Target, a gpW family protein from Marinomonas (possibly one domain of the full protein): MTPQQKLEEAETALHELSLGKRVAKISRGGKNLEFTAANMSDLRRYINELKQQISGTQRRPMRVSQ
Starting binder, a 117-residue nanobody (VHH), numbered sequentially along the chain shown: QVQLAESGGGLVQPGGSLRLSCSASGGISRIIIMGWYRQAPGKQRELVASIQTSAGGNTNYADSVKGRFTISRDNVEKRVYLEMNNLKPEDTAVYYCNADDLPDDYWGQGTQVTVSS

Folding the sequences together gives this model.
């Protein structure tokens, strides 16, 4: 799956939860992950990472001066 | 950075039982799912079982192990167990612990399980 396809899957899952579905599912590396209100923050974090990948090369400043 | 340590592998007769254990250490607070994969010589690595660390503890099993293997977890520690019953020669493989915090996944070094008469 492309990053865009993964984002669409994840955003669909988040939307289902917002509509009141008890469980939404996504796939990762052959594993099926279930999300509920209790772990929705993990799904949101995943969506944010995917958006960063899609918006271009993800480059994060390294703390090399340490 | 997450480190995984497997234990419990060994040699067992057909029909026997083993219990694998995997512990995660390091930056483990964000791990959301753990599981076991296996790889037999000449075959691709395959999912055996997985368990989410969220409330409810959703589990998944490969069809070939359903009814024989049980995955469980310690809710306080990021530790998972695989109870393997009624073992068969085709279960012979290196078993790898896997953990996932969504940005990254992590793998153990593997533990050998050999089912032989």

The site on the target combines an exposed strand region (Arg28, Lys31 to Phe35) with the face of a helix (Asp42, Arg45, Tyr46, Glu49, Leu50), joined at the edges by loop residues Gly29, Gly30 and Asn39. It is mixed in character: Leu33, Phe35 and Tyr46 offer nonpolar or aromatic surface, Arg28, Lys31 and Arg45 bring positive charge, and Glu34, Asp42 and Glu49 bring negative charge. All structures and outcomes described here are computed; no experiment has tested them.

In the starting model, all three CDRs of the binder reach the target. In CDR1, Ile32 and Ile33 pack around Leu33, while Arg30 lies against Arg45 despite their like charges. CDR2 runs along the strands, where Gln52 contacts Leu33 and Glu34. In CDR3, Asp100 forms salt bridges with Arg28 and Lys31, and Leu102 and Pro103 lie against the helix. Framework residues Tyr37 and Leu47 add contacts to Lys31.

The first variant carries N58K, and it shows essentially no predicted change, so the starting design remains the current lead. Residue 58 is in CDR2, where the original Asn packs on target Glu34. Lys packs on the same residue. Its positive charge could in principle suit Glu34, but the model shows no salt bridge, which may be why the exchange is neutral.

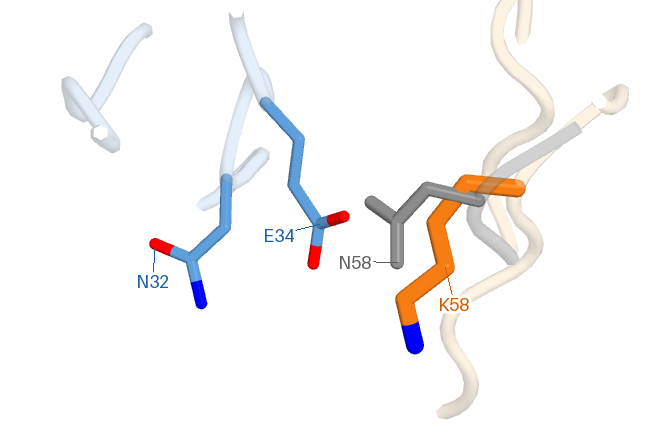
N58K in CDR2, with the old side chain gray, the new one orange, and target residues Asn32 and Glu34 blue. Each close-up shows one of several predicted models, with close polar atoms joined by dashes; the discussion ignores those that don't recur across predictions.

S50Y, also in CDR2, gives a predicted gain and becomes the current lead. Ser50 packs on target Lys31. Tyr50 keeps that contact, and its side chain adds a hydrogen bond to the backbone of Asn32. Elsewhere, Arg30 no longer packs on Arg45, and Asp100 loses its salt bridge with Lys31. The gain plausibly comes from a larger, aromatic side chain that still carries a polar hydroxyl, enough to outweigh those losses.

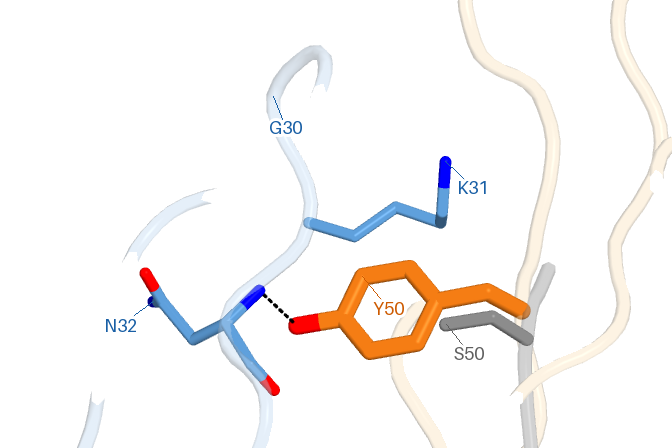
S50Y in CDR2, beside target residues Gly30, Lys31 and Asn32.

P103G underperforms the current lead in silico and is not carried forward. Pro103, in CDR3, packs on target Tyr46 and Glu49, and its backbone hydrogen-bonds to Arg28. Gly103 makes only marginal contact with Arg28 and Tyr46, although the backbone of neighboring Leu102 picks up a hydrogen bond to Arg28. The likely reason is simple: Gly has no side chain with which to replace the nonpolar surface of Pro.

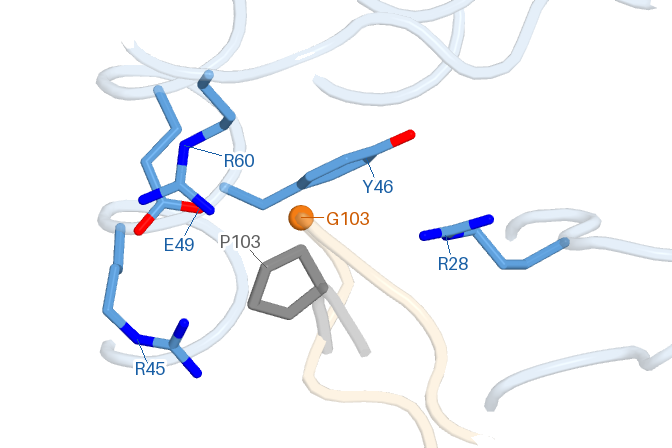
P103G in CDR3, with target residues Arg28, Arg45, Tyr46, Glu49 and Arg60.

With A55S, predicted binding is about level with the current lead, which stands. This CDR2 residue is at the edge of the interface: Ala55 comes only marginally near target Glu34 and Asn39, and Ser55 has no lasting contact at all. A small polar group in place of a small nonpolar one probably matters little where the target is hardly engaged.

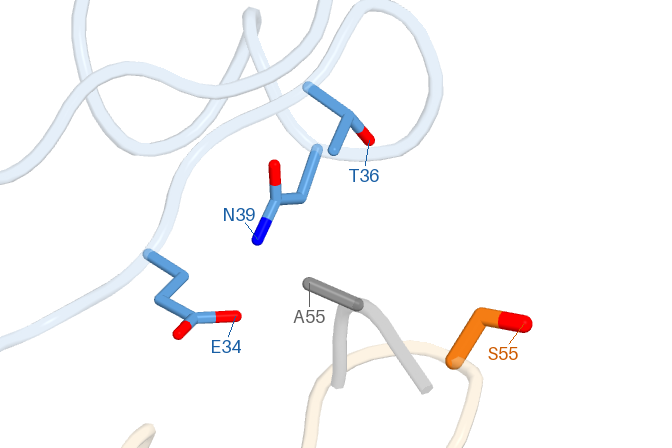
A55S in CDR2, with target residues Glu34, Thr36 and Asn39.

I33V is predicted to improve binding, and it is carried forward as the current lead. Residue 33 is in CDR1, and both the old Ile and the new Val pack on target Lys31 and Leu33. The mutation therefore keeps a branched nonpolar side chain but makes it slightly smaller. In the same model, Arg30 again packs on Arg45. A better fit of the smaller side chain is possible, but the contacts at position 33 itself do not reveal one.

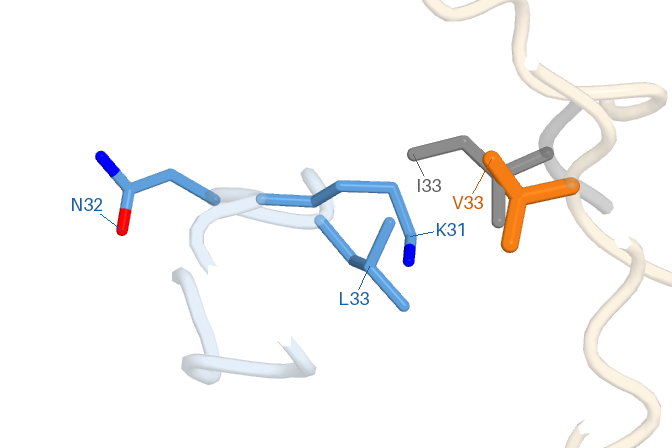
I33V in CDR1, with target residues Lys31, Asn32 and Leu33.

P103R returns to the CDR3 proline with a long, charged replacement, and the result is a predicted loss; the current lead is kept. Pro103 packs on target Tyr46 and bonds through its backbone to Arg28, whereas Arg103 only grazes both residues. Leu102 rearranges as well, gaining a backbone hydrogen bond to Arg28 and packing on Phe35, but giving up its packing on Leu33 and its backbone bond to Arg45. As with Gly, the compact nonpolar contact of Pro with Tyr46 appears not to be replaced.

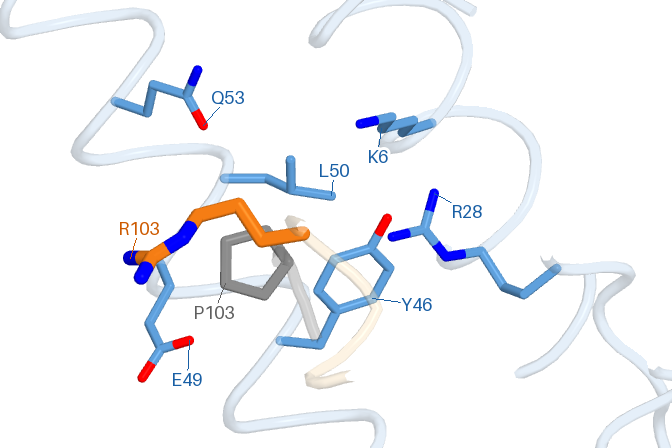
P103R in CDR3, with target residues Lys6, Arg28, Tyr46, Glu49, Leu50 and Gln53.

L102I, next door in CDR3, is predicted to impair binding severely, and the current lead stays in place. Leu102 packs on target Arg28, Leu33 and Tyr46, with a backbone hydrogen bond to Arg45. Ile102 holds on to Tyr46 and reaches Glu49, but loses the rest. The disturbance spreads: Asp101 loses its backbone bond to Arg45, and Pro103 loses both its backbone bond to Arg28 and its packing on Tyr46. Leu and Ile are equally nonpolar and equal in size, so the difference probably lies in shape, since Ile branches closer to the backbone.

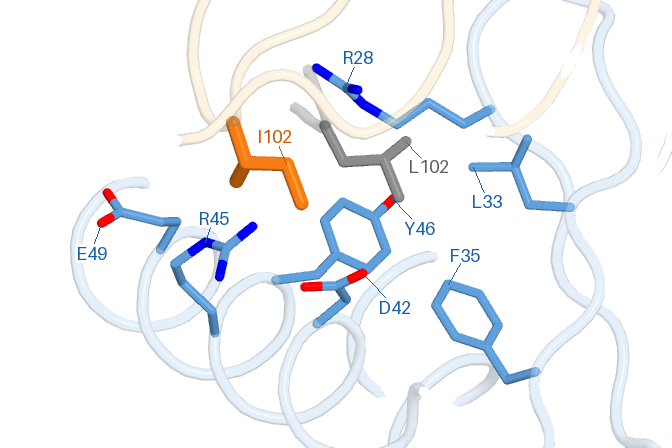
L102I in CDR3, with target residues Arg28, Leu33, Phe35, Asp42, Arg45, Tyr46 and Glu49.

R30K, in CDR1, produces no clear predicted change, and the current lead is retained. Arg30 packs on target Arg45, bonds to it through its backbone, and forms a salt bridge with Glu49. Lys30 preserves only the packing on Arg45, and Ser54 loses its contact with Asn39. On contacts alone a loss might be expected. One possible reading is that Arg30 sits close to the like charge of Arg45, so that what it gains from Glu49 is partly offset.

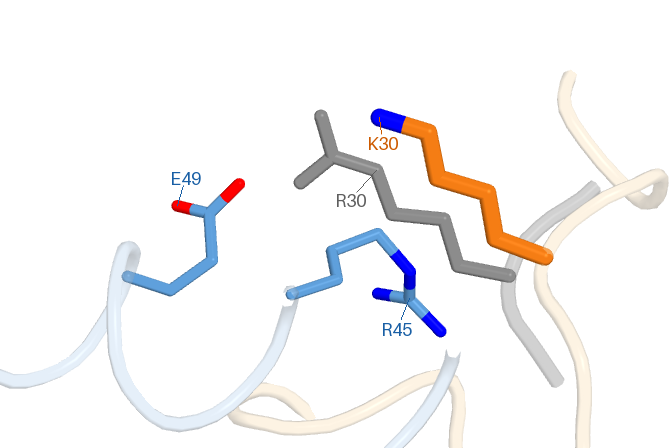
R30K in CDR1, with target residues Arg45 and Glu49.

Y50S restores the starting residue in CDR2 and underperforms in silico, so the current lead keeps Tyr50. Ser50 still packs on target Lys31, but the side-chain hydrogen bond to the backbone of Asn32 disappears. Asp100 regains its salt bridge with Lys31, which evidently does not compensate in the prediction. This mirrors the earlier S50Y result and supports the same inference: Ser is too small to do what Tyr does here.

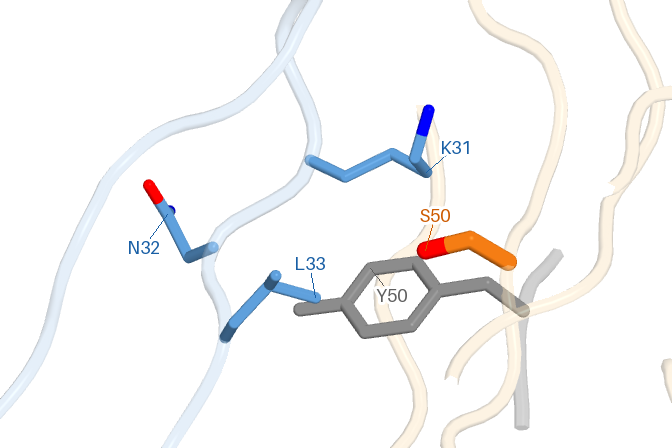
Y50S in CDR2, with target residues Lys31, Asn32 and Leu33.

D104R reverses a charge in CDR3, yet it ranks level with the current lead, which is unchanged. Both Asp104 and Arg104 make only slight contact with target Arg28. Around them, Leu102 gains packing on Phe35 while Ser54 loses its packing on Asn39. Such a peripheral position probably has little influence, even though Asp would be expected to suit Arg28 better than Arg does.

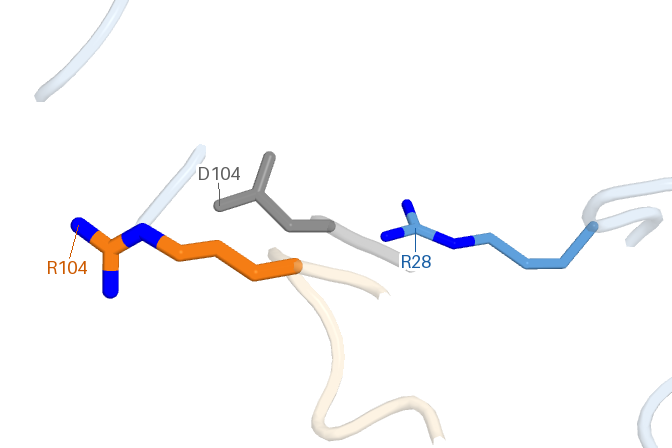
D104R in CDR3, with target residue Arg28.

The next variant combines R30K, Y50W and N58Y, and it is a large predicted loss; none of the three is carried forward. Lys30 again gives up the salt bridge with target Glu49 and the backbone bond to Arg45. Trp50 packs on Lys31, Asn32 and Leu33 but lacks the hydrogen bond that Tyr50 makes to the Asn32 backbone. Tyr58 packs on Glu34, just as Asn58 does. R30K alone is neutral, so suspicion falls on the two CDR2 mutations or on the combination, but neither Y50W nor N58Y is isolated.

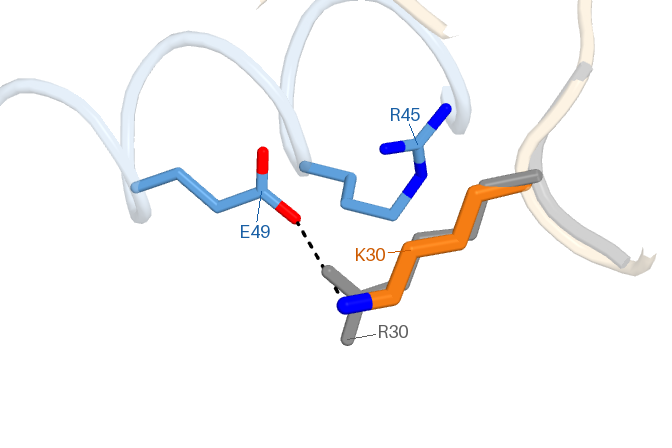
R30K, one of the three combined mutations, with target residues Arg45 and Glu49.

Another combination, A55K with D101A and D104N, outperforms the current lead in silico and replaces it. Lys55, in CDR2, has no lasting contact with the target. In CDR3, Ala101 keeps the backbone hydrogen bond to target Arg45 that Asp101 made, and Asn104, like Asp104, only skims Arg28. Elsewhere contacts are lost: Asn98 no longer bonds to Lys31, and Leu102 no longer packs on Leu33. The contacts do not explain the gain, and it cannot be assigned to any one of the three mutations.

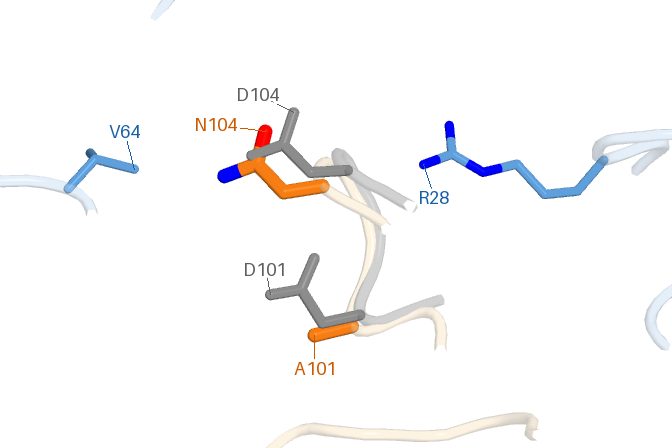
D101A and D104N in CDR3, with target residues Arg28 and Val64.

P103R, now tested in this new background, is a large predicted loss, and the current lead holds. Pro103 packs on target Tyr46 and Glu49 and bonds through its backbone to Arg28. Arg103 touches Arg28, Glu49 and Gln53 only lightly. Leu102 gains packing on Glu49, but Ile32 loses Phe35 and Asp42, and Ala101 loses its backbone bond to Arg45. The explanation offered before still fits: a long charged chain does not stand in for a compact nonpolar one against Tyr46.

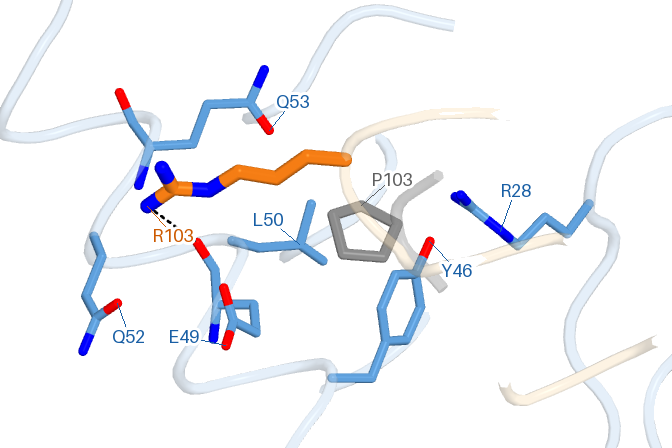
P103R in CDR3, with target residues Arg28, Tyr46, Glu49, Leu50, Gln52 and Gln53.

L102H also falls far below the current lead in predicted binding and is set aside. Leu102 packs on target Arg28 and Tyr46 and bonds through its backbone to Arg45. His102 turns to other partners, packing on Glu49 and Leu50 and hydrogen-bonding to Gln53. Ile32 exchanges Phe35 for Arg28 and Leu33, Ser54 gains a hydrogen bond to Asp42, and Arg30 no longer packs on Arg45. The new polar contact probably cannot make up for the nonpolar packing that Leu provides.

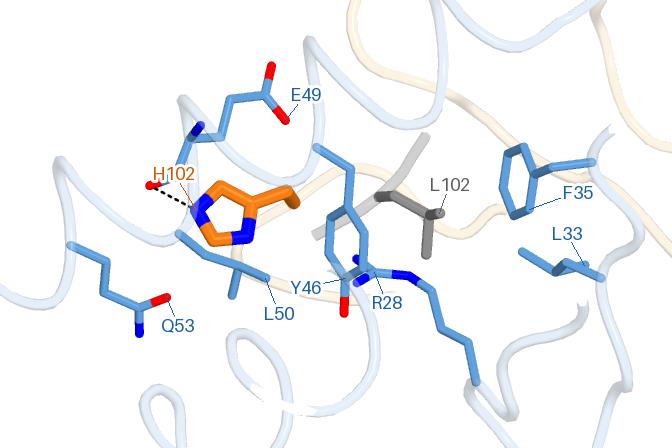
L102H in CDR3, with target residues Arg28, Leu33, Phe35, Tyr46, Glu49, Leu50 and Gln53.

S54I, A101D and L102H together give a predicted loss, and the current lead remains. The binder shifts its position on the target. Ile54, in CDR2, packs on target Phe35, Asn39 and Asp42, where Ser54 touches only Asn39. Asp101 has no lasting contact, so the backbone bond from Ala101 to Arg45 is gone, and His102 again engages Gln53 instead of Arg28 and Tyr46. Arg30 also loses its salt bridge with Glu49. L102H is harmful by itself in the predictions, but this variant does not separate the shares of the three.

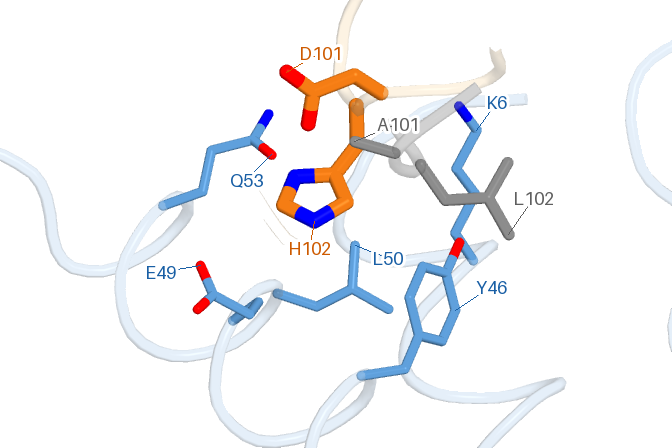
L102H and A101D in CDR3, with the old binder laid onto the new pose, and target residues Lys6, Tyr46, Glu49, Leu50 and Gln53.

S54I, L102H and P103R in one variant bring a large predicted loss, leaving the current lead as it is. The binder shifts again. His102 gathers many contacts, including target Tyr46, Glu49, Leu50 and Gln53, and Arg103 packs on Pro3 and Gln53. Meanwhile Ile32 loses Phe35 and Asp42, and Asn58 loses Glu34. L102H and P103R are each strongly unfavorable alone in this background, so the result is consistent with both, though their shares cannot be divided. More contacts at one residue do not guarantee a better prediction.

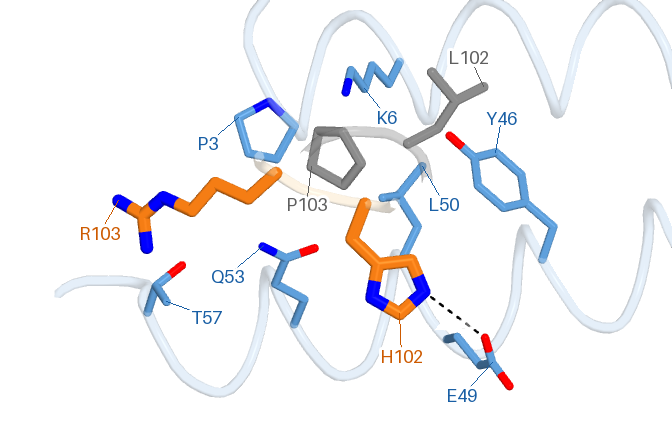
L102H and P103R in CDR3, with the old binder laid onto the new pose, and target residues Pro3, Lys6, Tyr46, Glu49, Leu50, Gln53 and Thr57.

G56S leaves predicted binding essentially where it was, and the current lead is not replaced. Neither Gly56 nor Ser56, in CDR2, has any lasting contact with the target. A small change at a residue that does not take part in the interface would be expected to have little effect.

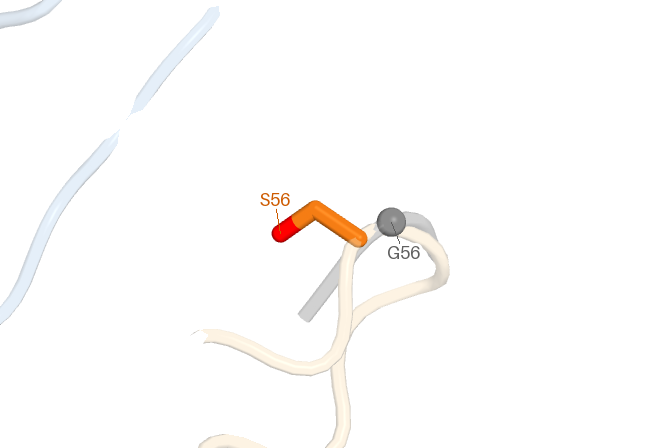
G56S in CDR2, with no target residue close enough to be drawn.

S54I on its own is predicted to impair binding, and Ser54 stays in the current lead. Ile54 makes more contacts than Ser54, packing on target Phe35 and Asp42 as well as Asn39. The binder shifts, however: Ile32 trades Phe35 and Asp42 for Leu33 and Tyr46, and Asn58 loses Glu34. A larger nonpolar side chain may simply displace its neighbors, taking over surface that Ile32 already covers.

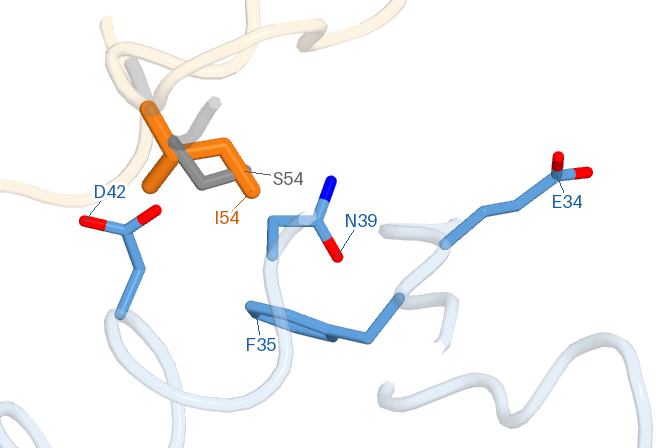
S54I in CDR2, with the old binder laid onto the new pose, and target residues Glu34, Phe35, Asn39 and Asp42.

L102I, repeated in the current lead, is once more a predicted loss, and Leu102 is kept. This time Ile102 retains the backbone hydrogen bond to target Arg45 and packs on Arg45, Tyr46 and Glu49, but it again gives up Arg28. Arg30 loses its salt bridge with Glu49, Ile32 loses Phe35, and Ala101 loses its backbone bond to Arg45, while Asn98 regains its bond to Lys31. The difference in branching between Leu and Ile remains the most likely cause.

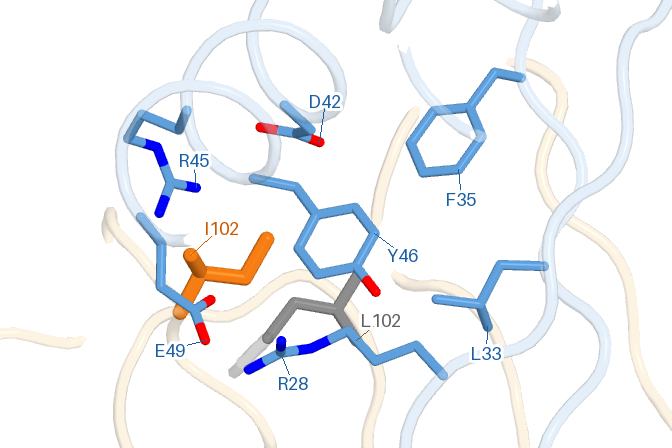
L102I in CDR3, with target residues Arg28, Leu33, Phe35, Asp42, Arg45, Tyr46 and Glu49.

The best design overall is therefore the variant that adds A55K, D101A and D104N to S50Y and I33V. It is predicted to be far better than the starting design, although its modelled interface carries only moderate confidence.

Final design: QVQLAESGGGLVQPGGSLRLSCSASGGISRIIVMGWYRQAPGKQRELVAYIQTSKGGNTNYADSVKGRFTISRDNVEKRVYLEMNNLKPEDTAVYYCNADALPNDYWGQGTQVTVSS

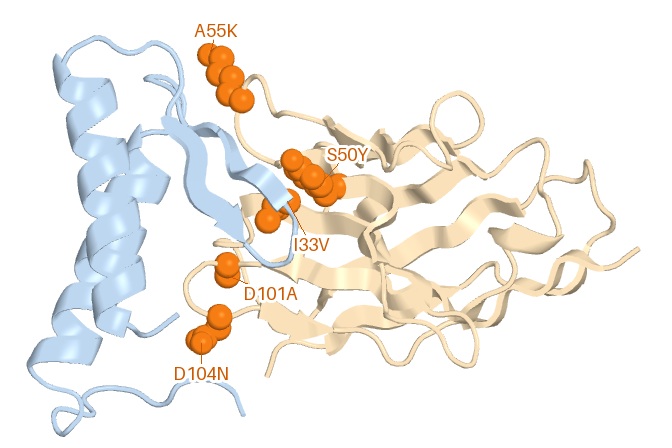
The whole final complex, with the target pale blue, the binder pale orange, and the side chains that differ from the start shown as orange spheres.

Taken together, the predictions favor a binder that places compact nonpolar side chains from CDR3 against the helix and an aromatic, hydrogen-bonding residue from CDR2 against the strand. Position 102 is the most closely tested. It favors Leu, which packs on target Arg28 and Tyr46; Ile and His both lose the Arg28 contact and both score as losses. Position 103 favors Pro beside Tyr46, Glu49 and Arg28, since neither Gly, with no side chain, nor Arg, long and charged, holds that surface. Position 50 favors Tyr over Ser, for its packing on Lys31 and its hydrogen bond to the Asn32 backbone; Trp is tried only in a losing combination, so its own effect is open.

In CDR1, position 33 favors Val over the slightly larger Ile against Lys31 and Leu33. Position 30 tolerates either Arg or Lys near Arg45 and Glu49. In CDR2, position 54 favors small, polar Ser over bulky Ile, whose extra contacts come with a shifted binder. Position 58 accepts Asn or Lys beside Glu34, while Tyr there is not tested alone.

At the rim, Ser at position 55, Ser at 56 and Arg at 104 each change little when introduced singly. Lys55, Ala101 and Asn104 help as a group, for reasons the contacts do not show, so they are best treated as a set until separated. Asp100, which forms a salt bridge with Arg28 in the final model, is never varied; an acidic residue there makes chemical sense but remains untested even in the predictions. The main things to avoid are polar or differently branched replacements for Leu102, loss of Pro103, and added bulk at position 54, even when the new side chain appears to gain contacts of its own.